# Minibinder substitutions against a Chromobacterium phasin domain protein

The target was a phasin domain-containing protein from Chromobacterium, and the sequence used may cover just one domain of it.

Target sequence: MPQWHNRGSDLTISETIMSKILESNSSSDNATNTILKLFQASLNATERLAKLQVKMSKEVIDYHAAVINEFSSSPNSHDSFSKIGELSSDAVNKVFSHSKDVYDIFSESQNEMSKLLGKASSPMMHD

The starting site lay along a helical stretch of the target, from L36 to V54, where hydrophobic side chains sat among polar and charged ones. The binder was a 69-residue minibinder with two helices and an acidic tail.

Starting binder: SSAAEDVLRNVKEAKRRLEELERNPGPDPELIRKFFRALIRLLRAIARLYRAMMRRLFGDDDDDDDDDD

Predicted starting complex, target first:
Amino acid sequence: MPQWHNRGSDLTISETIMSKILESNSSSDNATNTILKLFQASLNATERLAKLQVKMSKEVIDYHAAVINEFSSSPNSHDSFSKIGELSSDAVNKVFSHSKDVYDIFSESQNEMSKLLGKASSPMMHD
Amino acid sequence: SSAAEDVLRNVKEAKRRLEELERNPGPDPELIRKFFRALIRLLRAIARLYRAMMRRLFGDDDDDDDDDD
């Protein structure tokens, strides 16, 4: 009775085919999940940059307020001119210290996005 | 409040909308539309910040506040 023997084999083949279709759909769901994670990474980076810009804006406002206060207290004095020079040097140093933060934000975001795109493109083949 | 604070507000709103999408993974067109609307508002805020920074750095004589283009 080879007929019903083949029937059992046909059911197993159908189950294998359905399994492969579900794996293919899982790859499509993985792509959707990757897109959402890319948006999240982009929004996180944008938020970090916006926070840094707000902080720098406050530092610039504080610098201008300090210069105005020093000039109003002792206009055109030698001591006031020297103090304004110190305030300006401090402001420049703060700006340079933030350059590392900007680089870190961009570097970390690019690294995260590259990992996400590499996983989505070729999970087994590309390293 | 500065243009940078406006960007920060809009990025927080966009993140909130994205979290709603992640909690409701089905394709809800209303949630998707709200998320992309928040993204458009964020992009407009970034464009305003960029123009404000360029005016301060270079002092362009083109006083063009055109959101119309």
């Amino acid at each position: 009775m080879p007929q019903w023997h083949n029937r059992g084999s046909d059911l197993t083949i159908s189950e294998t085919i359905m399994s492969k279709i579900l794996e293919s759909n899982s790859s499509s769901d993985n792509a959707t999940n990757t897109i959402l994670k890319l948006f999240q990474a982009s929004l996180n980076a944008t938020e970090r940059l916006a926070k840094l810009q707000v902080k720098m804006s406050k530092e610039v406002i504080d610098y201008h307020a300090a210069v105005i206060n020093e000039f109003s207290s002792s206009p055109n004095s030698h001591d006031s001119f020297s103090k304004i020079g110190e305030l300006s040097s401090d402001a420049v140093n703060k700006v340079f210290s933030h350059s590392k933060d900007v680089y870190d934000i961009f570097s970390e975001s690019q690294n995260e996005m590259s990992k996400l795109l590499g996983k989505a493109s070729s999970p087994m083949m590309h390293d | 409040s500065s243009a940078a604070e406006d960007v920060l507000r809009n990025v927080k709103e966009a993140k909130r909308r994205l979290e709603e999408l992640e909690r409701n993974p089905g394709p809800d067109p209303e949630l998707i539309r709200k998320f992309f609307r928040a993204l458009i508002r964020l992009l407009r805020a970034i464009a305003r910040l960029y123009r404000a920074m360029m005016r301060r750095l270079f002092g362009d004589d083109d006083d063009d506040d055109d959101d119309d283009d």

All structures and binding outcomes here were computed, and none was measured. Each step made one or more substitutions in the reference, meaning the best binder up to that point, and was compared with it.

## 1. Position 15

With K changed to Y at position 15, the binder's predicted hold on the target was weaker. K15, in the binder's first helix, had packed against target L43, hydrogen-bonded to target N44 and formed a salt bridge with target E47. The variant could not be placed on the target with confidence. Tyrosine lacks the positive charge that complements E47, which probably contributed. The starting binder remained the reference.

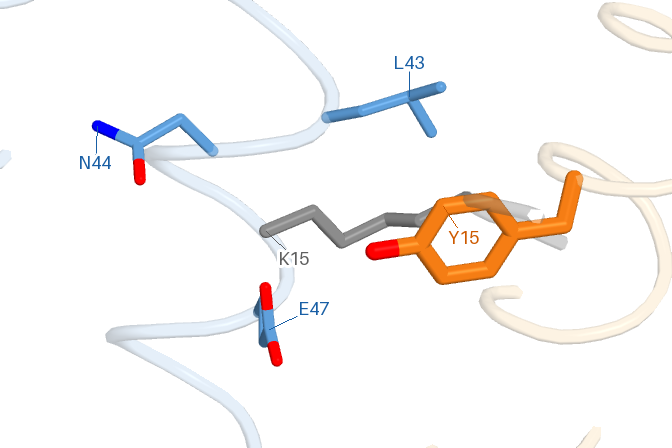
K to Y at position 15 beside target L43, N44 and E47, with the old side chain gray, the new one orange and target residues blue. In every panel, a dashed line is a polar contact in that particular model; a bond that most other predictions lack is treated as absent in the text.

## 2. Positions 8, 14 and 35

This step combined L to Y at position 8, A to M at position 14 and F to M at position 35, and predicted binding decreased. Binder L8 had rested on target A50 and K51, binder A14 on target L43, and binder F35 on target F39. No reliable arrangement emerged for the variant. Larger side chains may have crowded the first helix while methionine removed an aromatic pairing, but the effects could not be separated. None was kept.

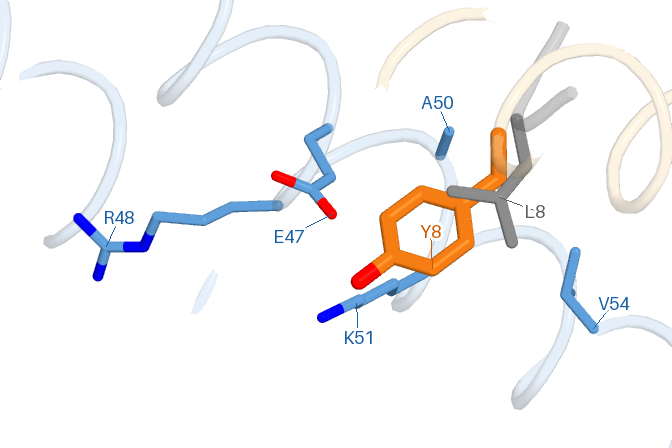
L to Y at position 8, with the variant laid onto the earlier pose near target E47, A50, K51 and V54.

## 3. Position 53

Changing M to N at position 53 improved predicted binding. M53, in the binder's second helix, had made no lasting contact, whereas the asparagine hydrogen-bonded to target Q53. Binder L49 also settled against that glutamine, while binder F36 lost its packing on target F39. Amides can both donate and accept hydrogen bonds, so asparagine plausibly suited this polar partner better than methionine. The variant became the reference.

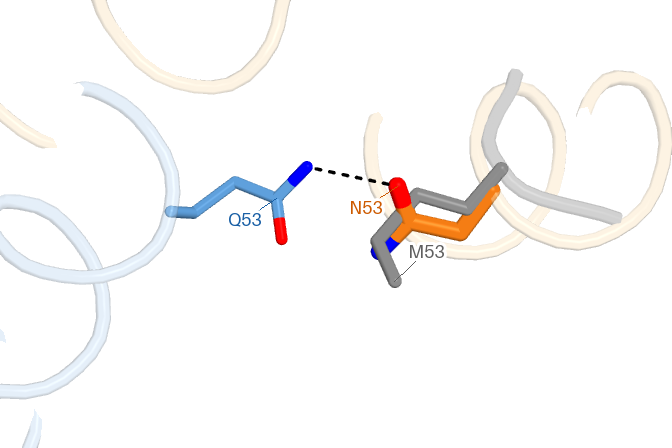
M to N at position 53 beside target Q53, with the old binder laid onto the new pose.

## 4. Position 4

Substituting A to Q at position 4 brought a large loss in predicted affinity. Binder A4, near the start of the first helix, had packed against target Q53, and the variant had no dependable pose. Alanine lets helices approach closely, and a longer, polar side chain may have prevented that approach. The alanine was retained.

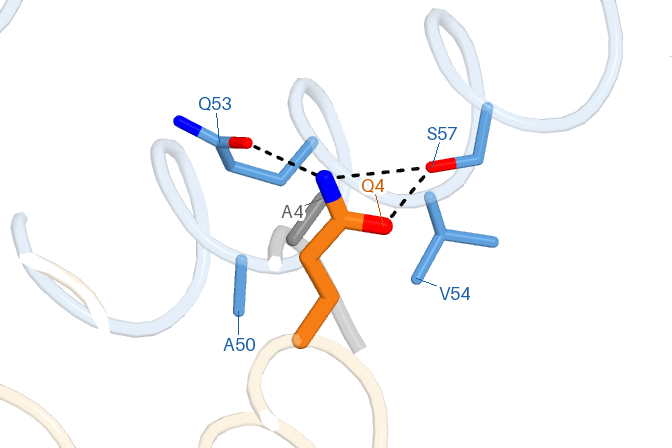
A to Q at position 4 near target A50, Q53, V54 and S57.

## 5. Position 7

The calculation for V to A at position 7 suggested much poorer binding. Binder V7 had lain against target A50, and without it the complex could not be modelled confidently. Trimming the valine probably left a gap opposite that small target residue, or loosened the binder's own core. The reference was unchanged.

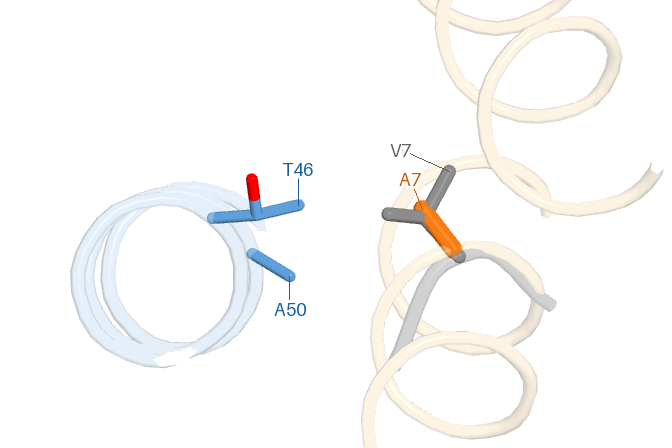
V to A at position 7, with the variant laid onto the earlier pose beside target T46 and A50.

## 6. Positions 46 and 54

A variant with I to V at position 46 and M to T at position 54 was predicted to perform worse than the reference. Binder I46 had only grazed target T46, and the valine made no persistent contact. Neither residue at position 54 engaged the target steadily. Elsewhere, binder I32 and R33 reached target M18 and E15, respectively. These contacts did not explain the decline, and the pair was set aside.

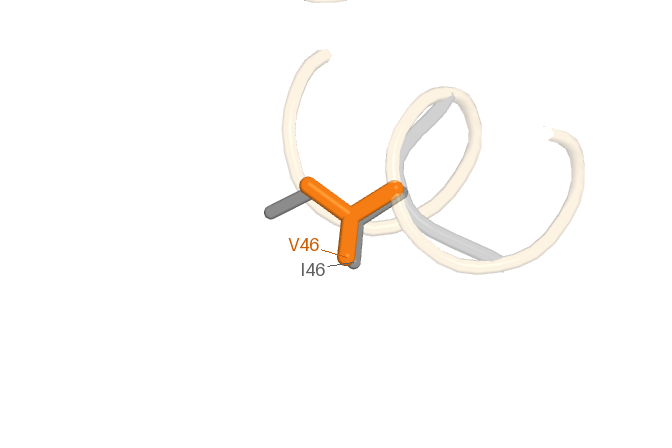
I to V at position 46, with the old binder laid onto the new pose and no target residue close enough to draw.

## 7. Position 25

With P changed to V at position 25, the modelled grip on the target weakened. This position lay in the loop between the binder's helices, and neither residue held a target contact, although binder I32 gained one with target M18. The contacts offered no explanation. Proline restricts the backbone, so it may have helped shape the turn. It stayed in place.

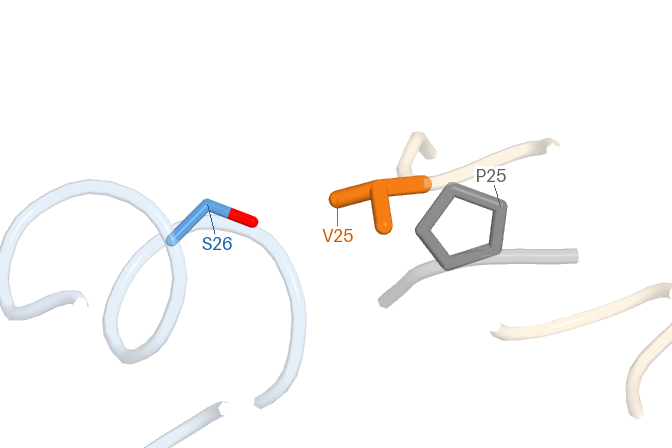
P to V at position 25 near target S26.

## 8. Position 15

For K to M at position 15, predicted binding fell sharply. No trustworthy pose was found in place of the one in which the lysine met target L43, N44 and E47. Methionine offers a similarly long, flexible chain but no charged amino group. Together with the tyrosine in step 1, this suggested that hydrophobic packing could not replace lysine's salt bridge and hydrogen bond. Binder K15 was retained.

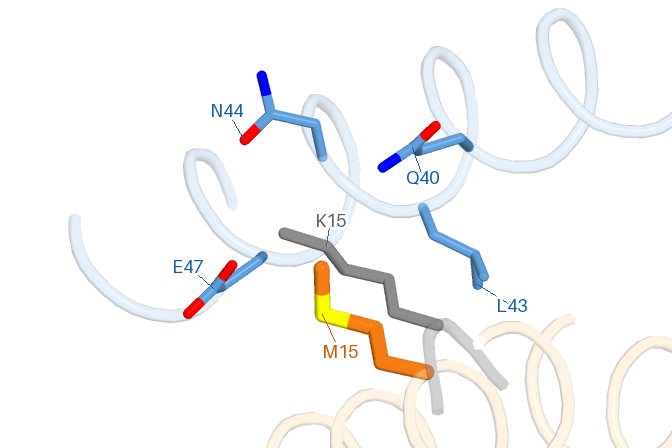
K to M at position 15 among target Q40, L43, N44 and E47.

## 9. Positions 36, 39 and 54

Combining F to A at position 36, L to I at position 39 and M to T at position 54 gave poorer predicted binding. Binder L39 had packed on target F39, binder F36 had brushed it, and binder M54 had no regular partner. The variant's placement was uncertain. Reshaping two neighbours of the target's ring may have disturbed the fit, but no single substitution could be blamed. The reference stood.

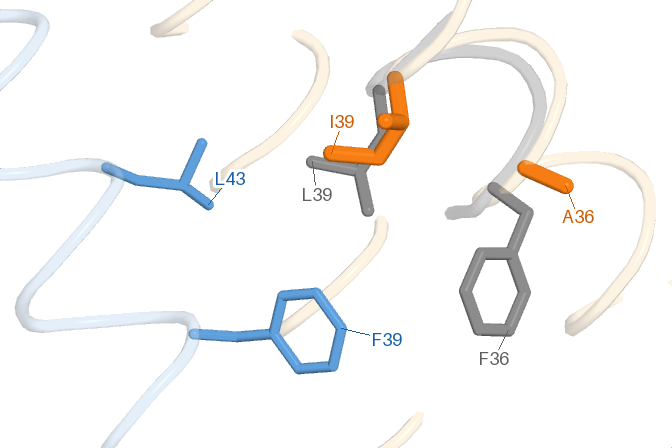
F to A at position 36 and L to I at position 39 near target F39 and L43.

## 10. Position 35

The substitution F to L at position 35 caused a large predicted affinity loss. Binder F35, early in the second helix, had packed against target F39, and the leucine variant yielded no convincing complex. Leucine is hydrophobic but lacks a broad, flat ring, so shape and size probably mattered here. That reading also fitted the methionine tried in step 2. The phenylalanine remained.

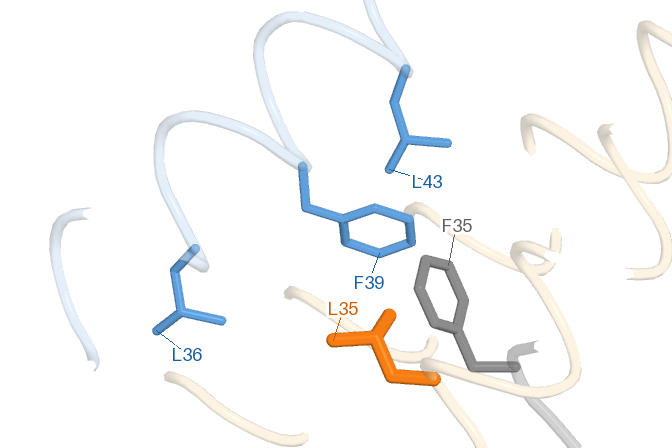
F to L at position 35 near target L36, F39 and L43.

## 11. Positions 22, 43 and 54

Modelling E to A at position 22, L to Q at position 43 and M to T at position 54 suggested better binding. Binder L43 had lacked a stable contact, but Q43 hydrogen-bonded to target S42 and T46, whose hydroxyls are natural partners for an amide. Binder E22 had packed on target L36, whereas A22 only skimmed target L36 and Q40. Binder T54 lightly touched target M56, where the methionine had made no consistent contact.

The pose also shifted. Binder L8, K15 and P27 gained packing on target V54, E47 and T32, respectively, while binder V7, V11 and L18 lost theirs on target A50, L43 and L36. The new hydrogen bonds were a plausible source of the gain, though their share was not isolated. All three substitutions entered the reference.

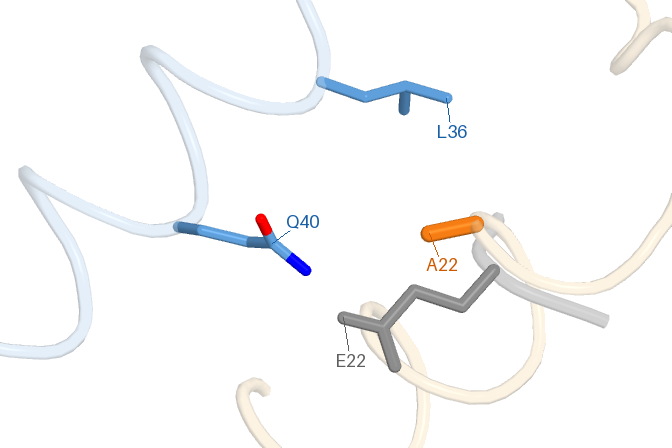
E to A at position 22 near target L36 and Q40, with the old binder laid onto the new pose.

## 12. Position 36

With F changed to A at position 36, the binder's predicted hold was stronger. In the reference, binder F36 had contacted target S14 and F39. The alanine kept F39 and met target M18 and L22. Binder L39 and I40 also reached target M18, and binder Q43 gained a hydrogen bond to target S14.

Removing the ring apparently let this target helix lie closer to the binder. The same substitution had been part of the weaker variant in step 9, but with other partners and before the pose shifted. This time it was carried forward.

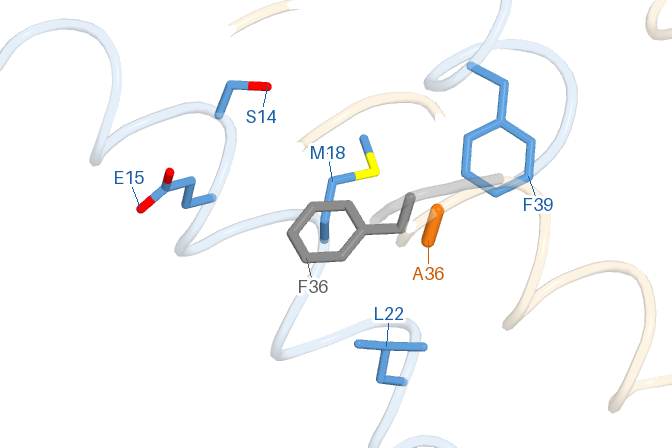
F to A at position 36 among target S14, E15, M18, L22 and F39.

## 13. Positions 39 and 46

Pairing L to I at position 39 with I to V at position 46 increased predicted binding. Binder I39 touched target M18, F39 and L43, just as the leucine had. Binder V46 kept the isoleucine's packing on target L49 and A50 but lost target T46. Binder N53 added a hydrogen bond to the backbone of target Q53, and binder F35 left target L43.

These conservative changes may have refined the fit between hydrophobic surfaces, though neither could be credited alone. Both had appeared in weaker combinations, so context probably mattered. The pair joined the reference.

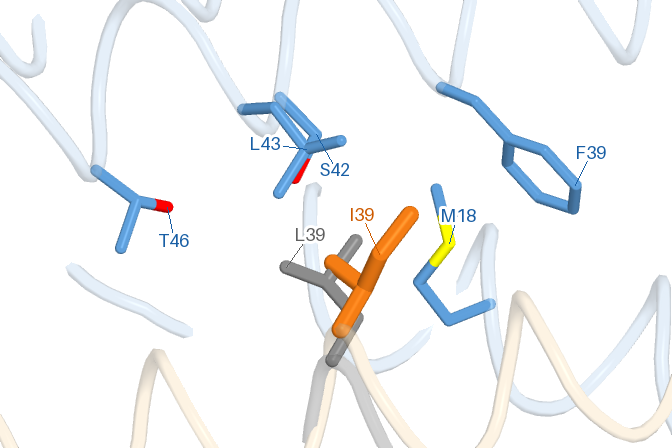
L to I at position 39 near target M18, F39, S42, L43 and T46.

## 14. Positions 40, 43 and 60

Together, I to M at position 40, Q to L at position 43 and D to G at position 60 worsened predicted binding. Binder I40 had packed on target M18, whereas the methionine merely brushed target L11 and S14. Binder L43 rested on target T46 but could not replace the glutamine's hydrogen bonds to target S14 and S42. Position 60, in the tail, engaged nothing steadily in either form.

Binder R51 and L57 gained contacts with target H5 and V60, respectively. The lost hydrogen bonds and M18 packing probably outweighed these, although the substitutions were not tested separately. None was adopted.

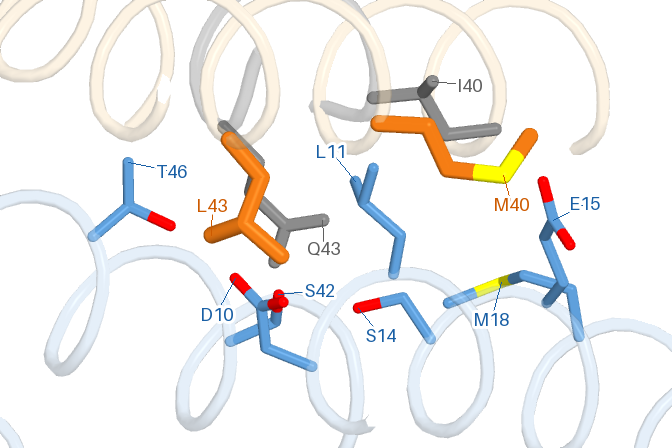
Q to L at position 43 and I to M at position 40 near target L11, S14, M18, S42 and T46.

## 15. Position 67

Changing D to E at position 67 left predicted affinity about level. Neither residue, far along the binder's acidic tail, had a lasting target contact. The substitution preserved the charge and added only a methylene group, consistent with its small effect. The reference kept its aspartate.

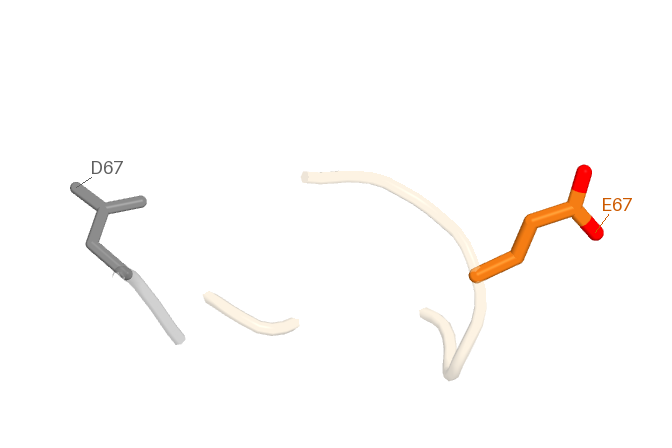
D to E at position 67, with the old binder laid onto the new pose and no target residue near enough to draw.

## 16. Position 58

The model of F to L at position 58 suggested better binding. Both side chains, at the end of the binder's second helix, packed on target V92 and V95, but the neighbours rearranged. Binder N53 exchanged packing on target S57 for target V60, and binder L57 left target Y63 for target E59 and V60. A backbone hydrogen bond between binder R56 and target H64 disappeared.

The smaller leucine may have nestled more easily against the valines and let the helix end settle differently. This variant became the reference.

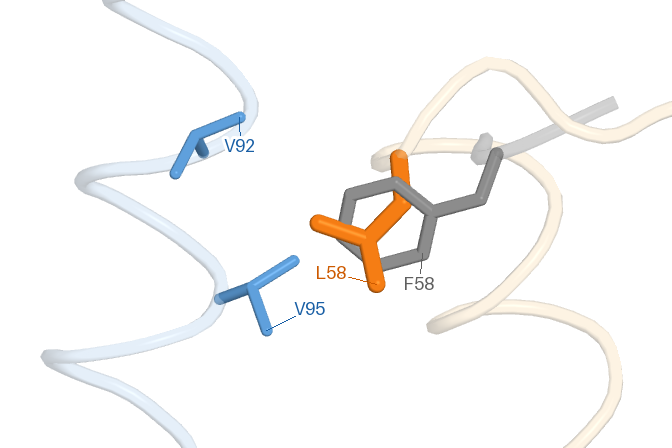
F to L at position 58 beside target V92 and V95.

## 17. Position 54

The variant with T to W at position 54 was predicted to perform worse than the reference. Binder T54 had packed on target V95, and the tryptophan added target M1, P2 and F96. However, binder N53, L57 and L58 lost their packing on target V60, E59 and V92, respectively. Binder N53 returned to target S57, and binder R56 regained its backbone hydrogen bond to target H64.

The bulky ring seemed to displace its neighbours, undoing much of the rearrangement in step 16. The threonine was kept.

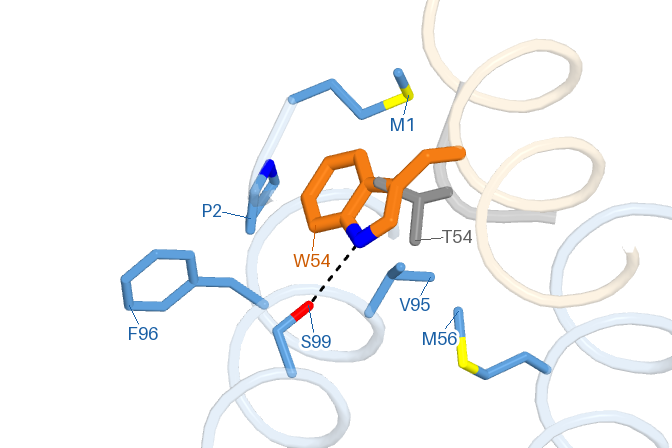
T to W at position 54 near target M1, P2, M56, V95, F96 and S99.

## 18. Position 42

With L changed to Y at position 42, the predicted hold was far weaker. Binder L42, midway along the second helix, had only light contact with target L43 and T46, and the tyrosine just grazed T46. The pose shifted, and binder I32 met target I35. Such marginal contacts hardly explained so large a loss. The tyrosine may instead have disrupted packing between the binder's own helices. It was discarded.

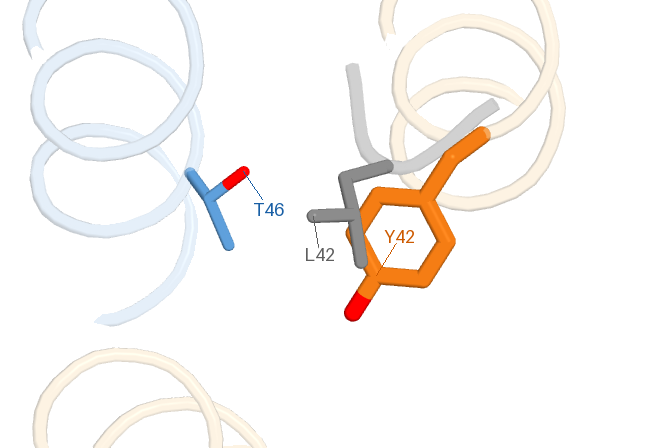
L to Y at position 42 beside target T46, with the old binder laid onto the new pose.

## 19. Positions 35, 37 and 49

With F to M at position 35, R to Y at position 37 and L to F at position 49, predicted binding decreased greatly. Binder F35 had packed on target F39, binder R37 on target L22, and binder L49 on target Q53. The variant could not be positioned reliably. Step 10 made the loss of the ring at position 35 a likely contributor, but the two new rings could also have interfered. The reference was retained.

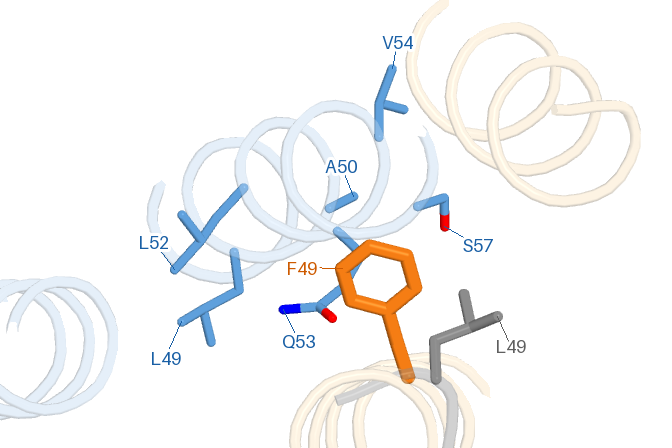
L to F at position 49, with the variant laid onto the earlier pose near target L49, A50, L52, Q53, V54 and S57.

## The resulting design

The best design was the reference from step 16. It carried E to A at position 22, F to A at 36, L to I at 39, L to Q at 43, I to V at 46, M to N at 53, M to T at 54 and F to L at 58. Its predicted binding was far better than the starting binder's, and its interface was modelled with confidence.

Final binder: SSAAEDVLRNVKEAKRRLEELARNPGPDPELIRKFARAIIRLQRAVARLYRANTRRLLGDDDDDDDDDD

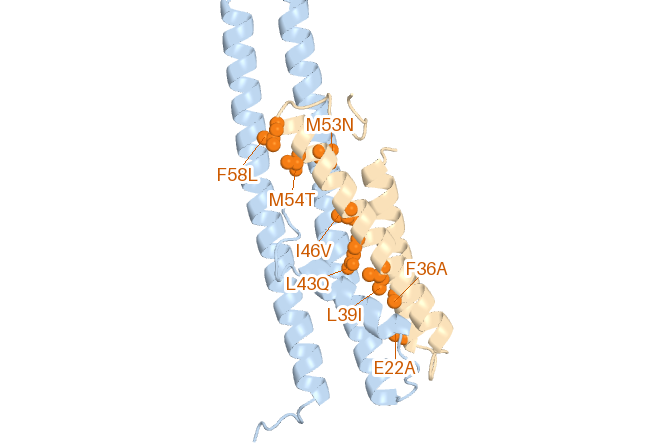
The whole final complex, with the target pale blue, the binder pale orange and the side chains that differ from the start as orange spheres.

## What the predictions favored for this target

The predictions favored hydrophobic packing around target F39 and L43, supplied by binder L18, I32, F35 and I39, with an aromatic ring at position 35. Once the pose had shifted, alanine was preferred at binder position 36, apparently making room for target M18 and L22. At the far end, compact binder T54 and aliphatic L57 and L58 suited the patch formed by target V60, V92 and V95.

Polar side chains were favored where they had matching partners: binder K15 for target N44 and E47, binder N53 for target Q53 and S57, and, on less direct evidence, binder Q43 for target S14 and S42. The final model also paired binder R44 with target E15 and binder Y50 with target Q53 and S99, though neither was varied.

The predictions argued against removing the charge at binder position 15 or the ring at 35, enlarging A4, shrinking V7, replacing the loop proline at 25, and placing large aromatics at 42 or 54. They favored side chains sized to preserve their neighbours' packing, even over larger ones that touched more of the target.